# Fitting a nanobody to the ATP-binding protein DrrA

The site on DrrA posed a problem of mixed chemistry. Leucines and a phenylalanine offered a greasy surface, but beside them lay loops carrying acids, arginines and exposed backbone. A binder had to cover the hydrocarbon without burying polar groups unpaired.

The target was the daunorubicin/doxorubicin resistance ATP-binding protein DrrA from Thermodesulfobacteriota, possibly one domain of it. Every structure and effect described here was predicted, with no binding measurements involved.

Target sequence: MDYVIEAENLRKTFGAFTAVDGITFRARRGECFGILGPNGAGKTSTIRMIYGFSPLSGGTLRVLGEDVTRRRSLRRVKYRIGVCQQDNNLDPELSVLQNLEVYASYFDIAAPKAAGRALELLRFIALENRRDTAVPELSGGLMRRLVLARALINEPDLLILDEPTTGLDPQ

Starting nanobody: DVQLVESGGGLVQPGGSLRLSCAASESIFKNRSKAWYRQGPGEQRELVAVIFGGGIKLYADSVKGRFTISRDNAKNMVYLLMSNLRPEDTAVYYCNRPSEAPWGQGTQVTVSS

Backbone model:
Amino acid sequence: MDYVIEAENLRKTFGAFTAVDGITFRARRGECFGILGPNGAGKTSTIRMIYGFSPLSGGTLRVLGEDVTRRRSLRRVKYRIGVCQQDNNLDPELSVLQNLEVYASYFDIAAPKAAGRALELLRFIALENRRDTAVPELSGGLMRRLVLARALINEPDLLILDEPTTGLDPQ
Amino acid sequence: DVQLVESGGGLVQPGGSLRLSCAASESIFKNRSKAWYRQGPGEQRELVAVIFGGGIKLYADSVKGRFTISRDNAKNMVYLLMSNLRPEDTAVYYCNRPSEAPWGQGTQVTVSS
């Protein structure tokens, strides 16, 4: 049985506030991840724990077969995940190409390789002709394409789409 | 030392179909993303399709709706089903992990009447 995400009694608190209160779920390869409640702190907190940006307050979490409560495993997993969040969160002071290149540096990708990778991804999403365009000049649809390319720069094994119905292409 | 071997190419008429196969020598495929690339005459190699460990599939706009990437982890295989082929799909097709392994020899696909 190939589960890519396995959570058991997963809990996240911020002081007295409980964002995730002991949820248990598993996601197989190809499954829709829809057991979270309405949009809000619980869904976002769960995604951040899966992505490795937020530590668990309790329970267990395994991602891509790795126990993310262990620091070495968490580091390995973070390099293998791409996230396409609902908010674009692009740097408006950087060009299309620069947004990808700067993001690549967070994954320790050397500058020549990062530039080549970024151009490859811009061709993949049909945005290469806008490589030097400032981000605020892009349409919302083109910004979503750029966010997708950014999520792919580290060559992830697991892609998480926060809004799979937001105009991204079908799986 | 990972070896990826592409096969299944050939000569086909416009509108035709082919299924490309990619065999891996090791079980490193589990939960790893895999991709197909192609390189036409005098062109840069381009990413065509990606399948992720979670099962999400992404396609270049030029092939969307016509190509389907799939995997069989038990056999360490990845496939590219190409339908409604066009002359511009003529290229050498390569299977690769996004960041690893030297390029293989690829498999030639030629679409002509």
């Amino acid at each position: 049985m190939d589960y890519v995400i396995e959570a058991e009694n997963l809990r996240k608190t911020f002081g007295a506030f409980t964002a995730v209160d002991g949820i248990t779920f598993r996601a197989r390869r190809g499954e829709c991840f829809g057991i979270l409640g309405p949009n809000g702190a619980g869904k976002t907190s769960t995604i951040r724990m899966i992505y490795g940006f937020s530590p668990l307050s309790g329970g267990t979490l395994r991602v891509l077969g790795e126990d993310v409560t262990r620091r070495r495993s968490l580091r390995r997993v973070k390099y293998r995940i791409g996230v396409c969040q609902q908010d674009n969160n692009l740097d408006p002071e950087l060009s299309v190409l620069q947004n990808l290149e700067v993001y690549a540096s967070y994954f320790d990708i050397a500058a020549p390789k990062a530039a080549g990778r970024a151009l490859e991804l811009l061709r993949f999403i049909a945005l290469e002709n806008r490589r030097d365009t400032a981000v605020p000049e892009l349409s919302g649809g083109l910004m979503r394409r750029l966010v997708l390319a950014r999520a792919l720069i580290n060559e992830p094994d697991l892609l998480i789409l926060d809004e799979p119905t937001t105009g991204l292409d079908p799986q | 030392d990972v070896q990826l071997v592409e096969s299944g190419g050939g000569l086909v008429q416009p509108g035709g179909s082919l299924r490309l196969s990619c065999a891996a020598s090791e079980s490193i495929f589990k939960n790893r993303s895999k991709a197909w690339y192609r390189q036409g005459p005098g062109e840069q190699r381009e990413l065509v399709a990606v399948i992720f460990g979670g099962g999400i599939k992404l396609y270049a706009d030029s092939v969307k709706g016509r190509f389907t990437i799939s995997r069989d982890n038990a056999k360490n295989m990845v496939y590219l089903l190409m339908s409604n082929l066009r002359p511009e799909d003529t290229a050498v097709y390569y299977c690769n992990r996004p960041s690893e392994a030297p390029w293989g020899q690829g498999t030639q696909v030629t679409v002509s009447s």

Numbering runs sequentially along each chain, without an antibody scheme. Mutations always refer to the binder, and each variant was built on and compared with the best design so far.

## 1. R32H, G53K, G54R and L58Y

This variant was far inferior by the score, with no reliable pose. The binder's Gly53 and Gly54 in CDR2 had hydrogen-bonded through their backbones to the target's Arg29, Gly30 and Asp157. Long cationic side chains may have been unwelcome so near that arginine, though the mutations at 32 and 58 could also have been responsible.

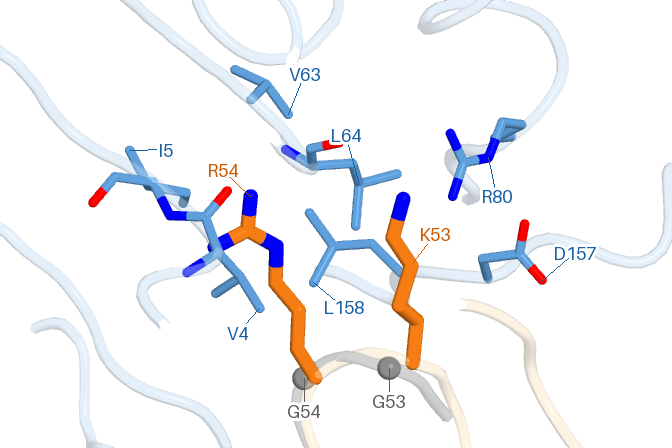
G54R and G53K laid onto the earlier pose near target Val4, Arg80 and Asp157, with old side chains gray, new ones orange and target residues blue. These views use one predicted model apiece and draw its polar contacts as dashes; the text counts only contacts that most of the models share.

## 2. K30S, N31Y, G54S and Y59N

The model judged this set much less likely to bind and could not place it confidently. In CDR1, Lys30 had formed a salt bridge with the target's Asp2, and Asn31 a hydrogen bond with its Arg29. Serine cannot replace that charge pair, but no mutation could be singled out.

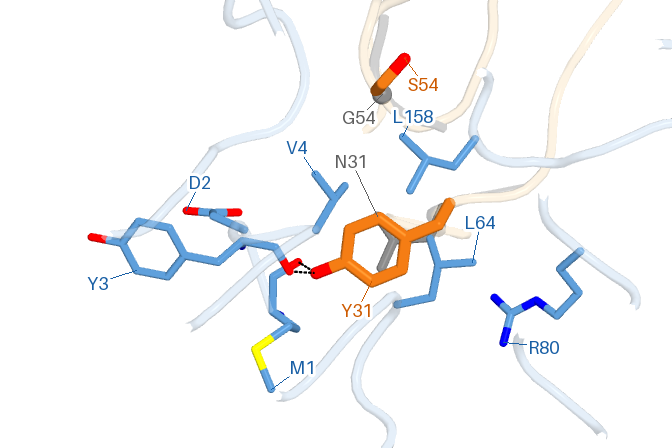
N31Y and G54S near target Asp2, Val4 and Leu158.

## 3. K30E and F52N

The pair proved far inferior by the score, and its pose was uncertain. Glu30 put an acid where the target's Asp2 had met a base. Asn52 removed a CDR2 ring that had rested on the target's Leu152, Pro156, Asp157 and Leu159. Either change could plausibly have undone the interface.

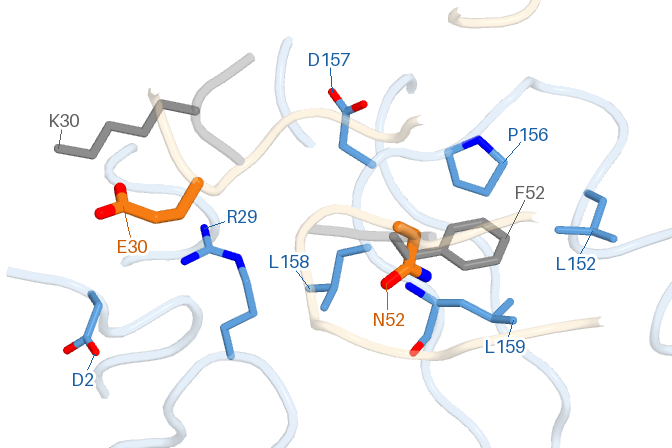
F52N and K30E with target Asp2, Leu152, Pro156 and Leu159.

## 4. V50A

This mutation left the nanobody much less likely to bind, by the model, and without a dependable pose. Val50 had only grazed the target's Phe124, so its contacts did not explain the result. It may instead have supported the shape of CDR2.

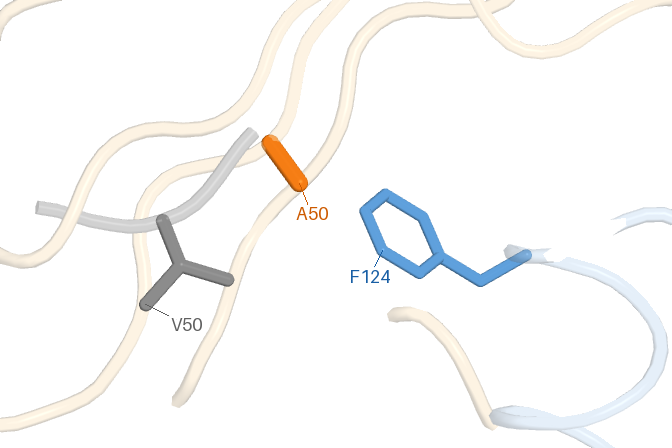
V50A beside target Phe124.

## 5. N31T and S99R

By the score, this variant was level with the starting design, which was kept. Arg99 in CDR3 formed a salt bridge with the target's Asp157 but approached its like-charged Arg80, while the binder's Arg32 lost its own bridge to Asp157. Thr31 gave up the hydrogen bond to target Arg29, and the Lys30 backbone gained one. The exchanges apparently cancelled.

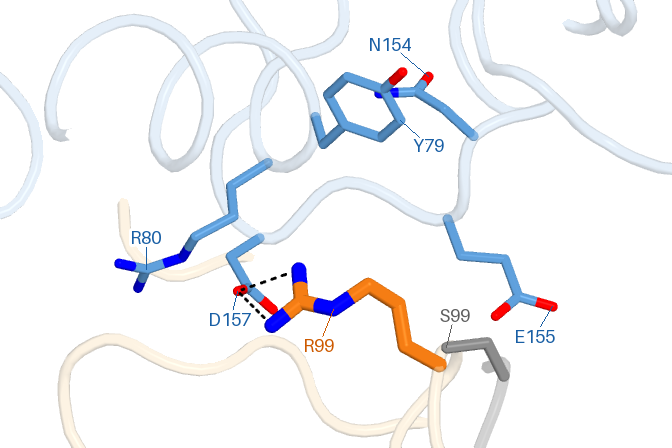
S99R among target Arg80, Glu155 and Asp157.

## 6. R32G and S33A

These CDR1 mutations were superior by the score and were carried forward. Arg32 had paired with the target's Asp157 while sitting close to its Arg80, and glycine removed both attraction and repulsion. Ala33 lost serine's hydrogen bond to target Pro156, but kept the backbone bond to Asp157 and packed against it. The binder's Tyr37 also gained a hydrogen bond to target Glu120. Relief of repulsion may have helped, though neither mutation was tested alone.

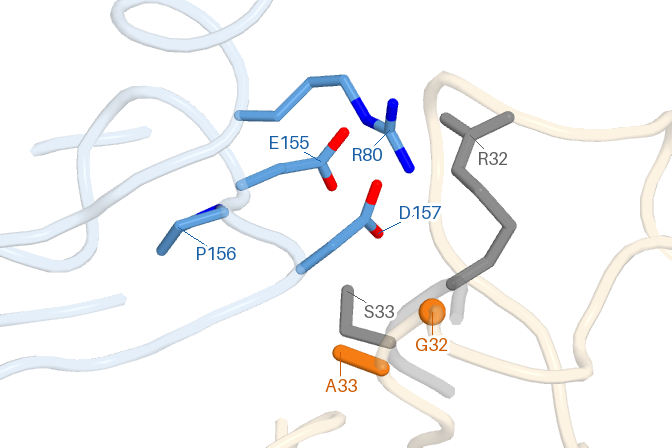
S33A and R32G near target Arg80, Pro156 and Asp157.

## 7. V50P, G54A, I56L and S99P

By the model, this combination was much less likely to bind. Pro50 packed on the target's Phe124, and Ala54 and Leu56 preserved their predecessors' contacts. Pro99, with neither a hydroxyl nor a backbone NH, lost the hydrogen bonds to target Glu155, and the binder's Tyr37 left target Glu120. These losses, or proline strain, may have accounted for the drop.

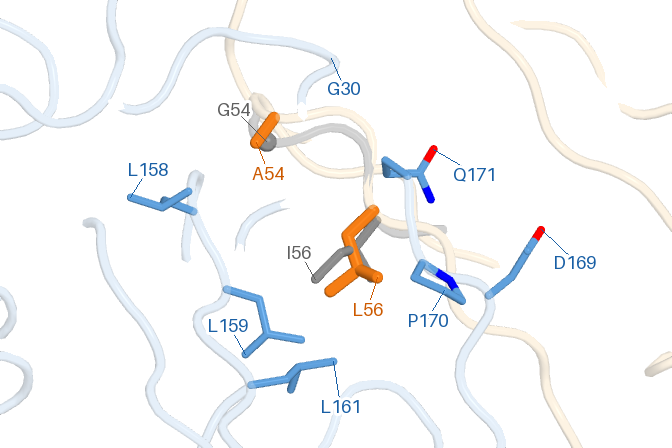
G54A and I56L near target Gly30, Leu159 and Leu161.

## 8. N31L, G32P, L58D and S99H

The variant was far inferior by the score and found no convincing pose. Leu58 in CDR2 had lain against the target's Phe124, Leu148, Leu152 and Leu159, where a carboxylate would be costly to bury. Replacing Ser99 also put the hydrogen bonds to target Glu155 at risk, so the cause remained ambiguous.

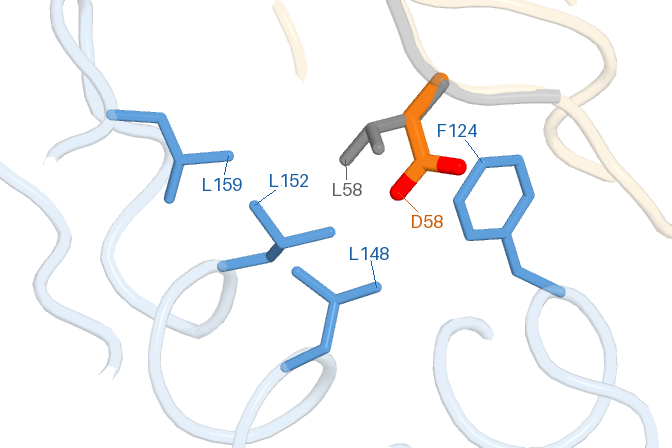
L58D laid onto the earlier pose beside target Phe124, Leu148, Leu152 and Leu159.

## 9. L58W

Tryptophan here made binding much less likely, by the model, and no trustworthy pose emerged. It is hydrophobic like leucine, so the probable difficulty was fitting a rigid indole between the target's Phe124 and the neighboring leucines.

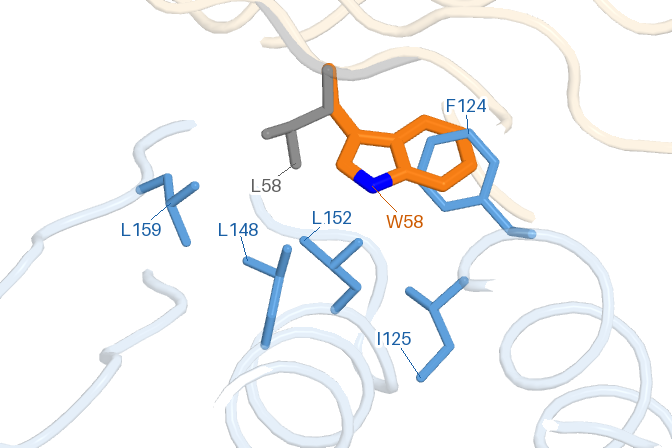
L58W laid onto the earlier pose among target Phe124, Ile125 and Leu148.

## 10. G53L

The model rated this variant more likely to bind, and it became the best design so far. Leu53 kept glycine's backbone bond to the target's Asp157, added one to its Gly30, and packed on its Val4, Arg29 and Asp157. The leucine seems to have filled vacant space, using the hydrocarbon portions of charged residues as packing surface.

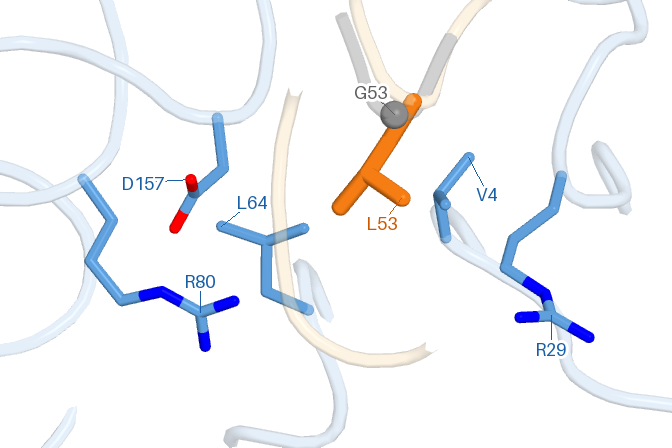
G53L with target Val4, Arg29 and Asp157.

## 11. G54N, I56Q, L58A and P98R

This set was superior by the score, and all its mutations were retained. Where Gly54 had made little contact, Asn54 packed on the target's Phe33 and Leu158 and hydrogen-bonded to the backbone of its Leu159. Gln56 still lay on target Leu159 and Leu161, while Ala58 kept only Phe124. Arg98 scarcely reached target Glu155, but the nearby binder Glu100 gained a salt bridge with target Lys113. The new polar contacts may have outweighed the lost packing, although no single mutation could be credited.

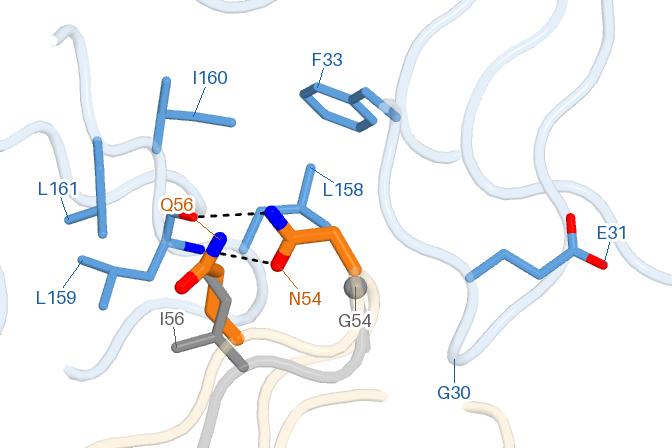
G54N and I56Q along target Phe33, Leu158, Leu159 and Leu161.

## 12. F52M and R98G

The result was inferior by the score. Met52 kept most of the phenylalanine's contacts but lost the target's Leu152, and the salt bridge from binder Lys30 to target Asp2 disappeared. Position 98 was peripheral before and after. A flexible chain may have filled the site less well than the ring, though Gly98 could also have loosened CDR3.

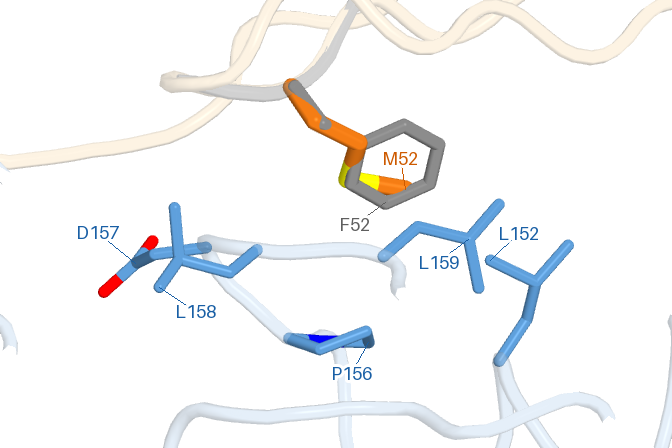
F52M against target Leu152, Pro156 and Leu159.

## 13. Q56M

The predicted likelihood of binding was essentially unchanged, so Gln56 stayed. Methionine kept the contacts with the target's Leu159 and Leu161 and also reached its Pro170. This position appeared indifferent to whether the side chain ended in a polar group.

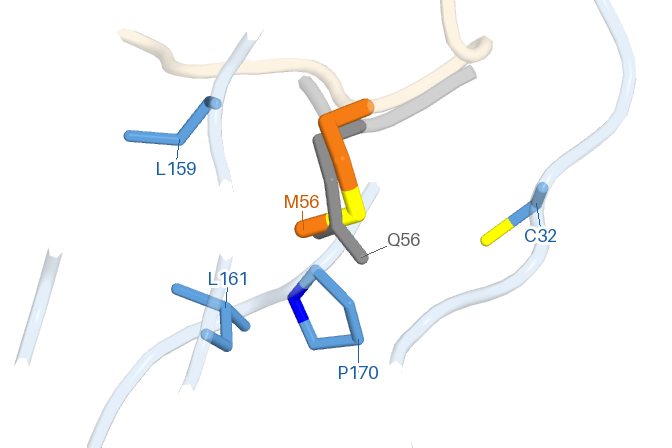
Q56M near target Leu159, Leu161 and Pro170.

## 14. F52L, L53A, N54K and S99K

These mutations were far inferior by the score and left the pose unresolved. They shrank the binder side chains packing on the target's Leu152 and Val4, and replaced those hydrogen-bonding to its Leu159 and Glu155 with lysines. The damage may have been cumulative.

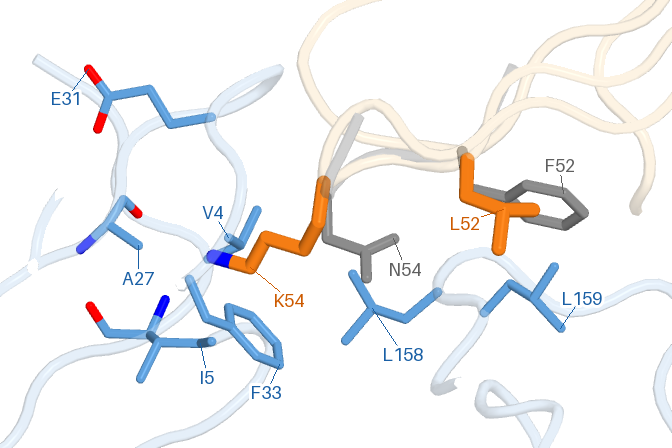
N54K and F52L laid onto the earlier pose near target Phe33, Leu158 and Leu159.

## 15. A58V

Valine made no real difference to the score and was not adopted. It kept the contact with the target's Phe124 and regained Leu148. Together with the tryptophan result, this suggested that the position tolerated modest aliphatic groups without rewarding extra contact.

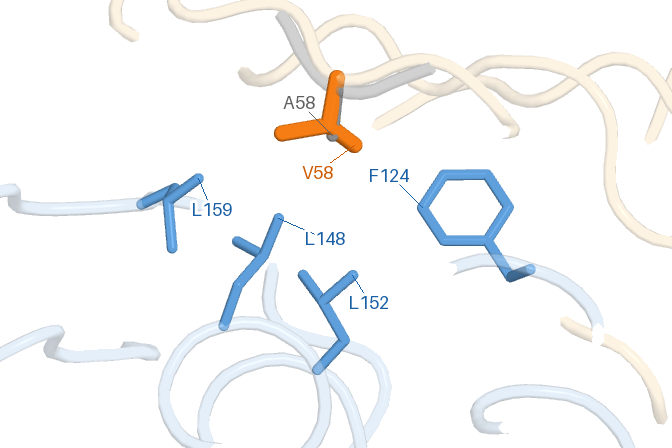
A58V beside target Phe124 and Leu148.

## 16. A33S, F52W, G55E and R98N

By the model, this variant was much less likely to bind. Trp52 kept the ring contacts and added a hydrogen bond to the backbone of target Pro156, but Ser33 lost the backbone bond to target Asp157. Glu55 pressed against the target's Gly30, Glu31 and Cys32, while Asn98 stayed peripheral. The lost bond or the meeting of two acids may have contributed.

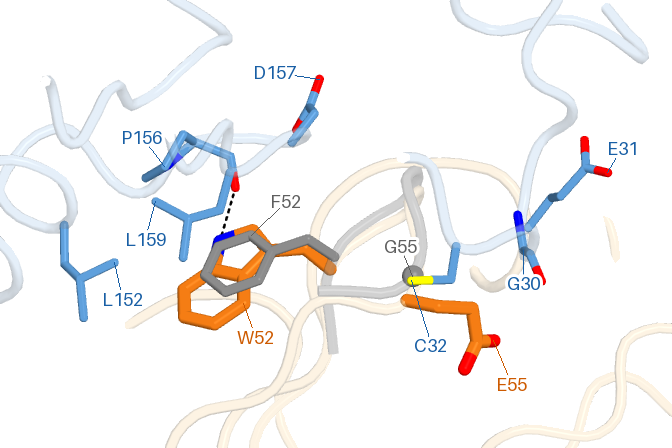
F52W and G55E near target Glu31, Leu152 and Pro156.

## 17. L53I, N54L, Y59R and R98E

The score ranked this combination inferior. Ile53 preserved the leucine's contacts, Arg59 gained a salt bridge with the target's Asp169, and Glu98 touched little. Leu54 lost target Phe33 and the hydrogen bond to target Leu159, which binder Gln56 took over while leaving target Leu161. The binder's Phe52 also lost some packing, suggesting that CDR2 sat less snugly.

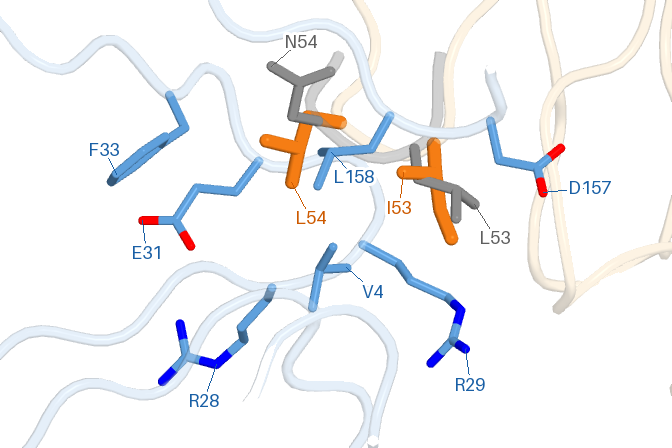
L53I and N54L near target Val4, Phe33 and Leu158.

## 18. L53H

Histidine made the design less likely to bind, by the model. It retained the backbone bonds and the packing on the target's Val4 and Arg29, but traded packing on Asp157 for target Leu64. The binder's Lys30 also lost its salt bridge with target Asp2. A flat, polar ring probably suited this space less well than leucine.

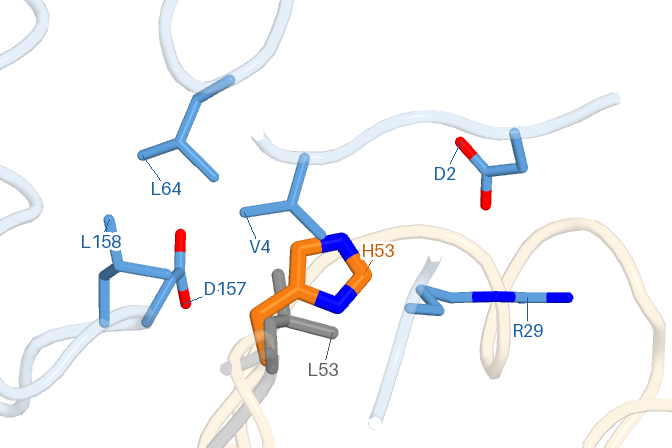
L53H among target Val4, Arg29, Leu64 and Asp157.

## The final design and what the target wanted

Variant 11 was the best overall, far superior to the start by the score and with a confidently predicted interface. It carried R32G, S33A, G53L, G54N, I56Q, L58A and P98R.

Final sequence: DVQLVESGGGLVQPGGSLRLSCAASESIFKNGAKAWYRQGPGEQRELVAVIFLNGQKAYADSVKGRFTISRDNAKNMVYLLMSNLRPEDTAVYYCNRRSEAPWGQGTQVTVSS

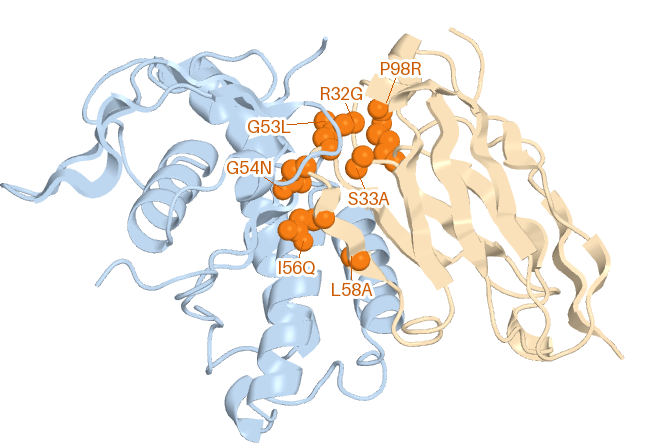
The final complex, with the target pale blue, the binder pale orange and side chains that differ from the start as orange spheres.

The predictions favored an interface centered on CDR2. Phe52 covered the target's Leu152 and Pro156, Leu53 supplied aliphatic packing on its Val4 and Arg29, and Asn54 offered an amide to the backbone of its Leu159. Binder position 56 accepted glutamine or methionine, and 58 accepted alanine or valine, with framework Leu47 and Ala60 helping to cover target Phe124.

Around this core, the favored design kept small residues at 32 and 33, Ser99 hydrogen-bonded to target Glu155, and salt bridges from binder Lys30, Asp61 and Glu100 to target Asp2, Arg145 and Lys113, respectively.

The model argued most directly against tryptophan at binder position 58, alanine at 50 and histidine at 53. Combined mutations suggested, less firmly, avoiding replacement of Phe52, proline at 99, and acids facing the target's Asp2, Glu31 or leucine patch.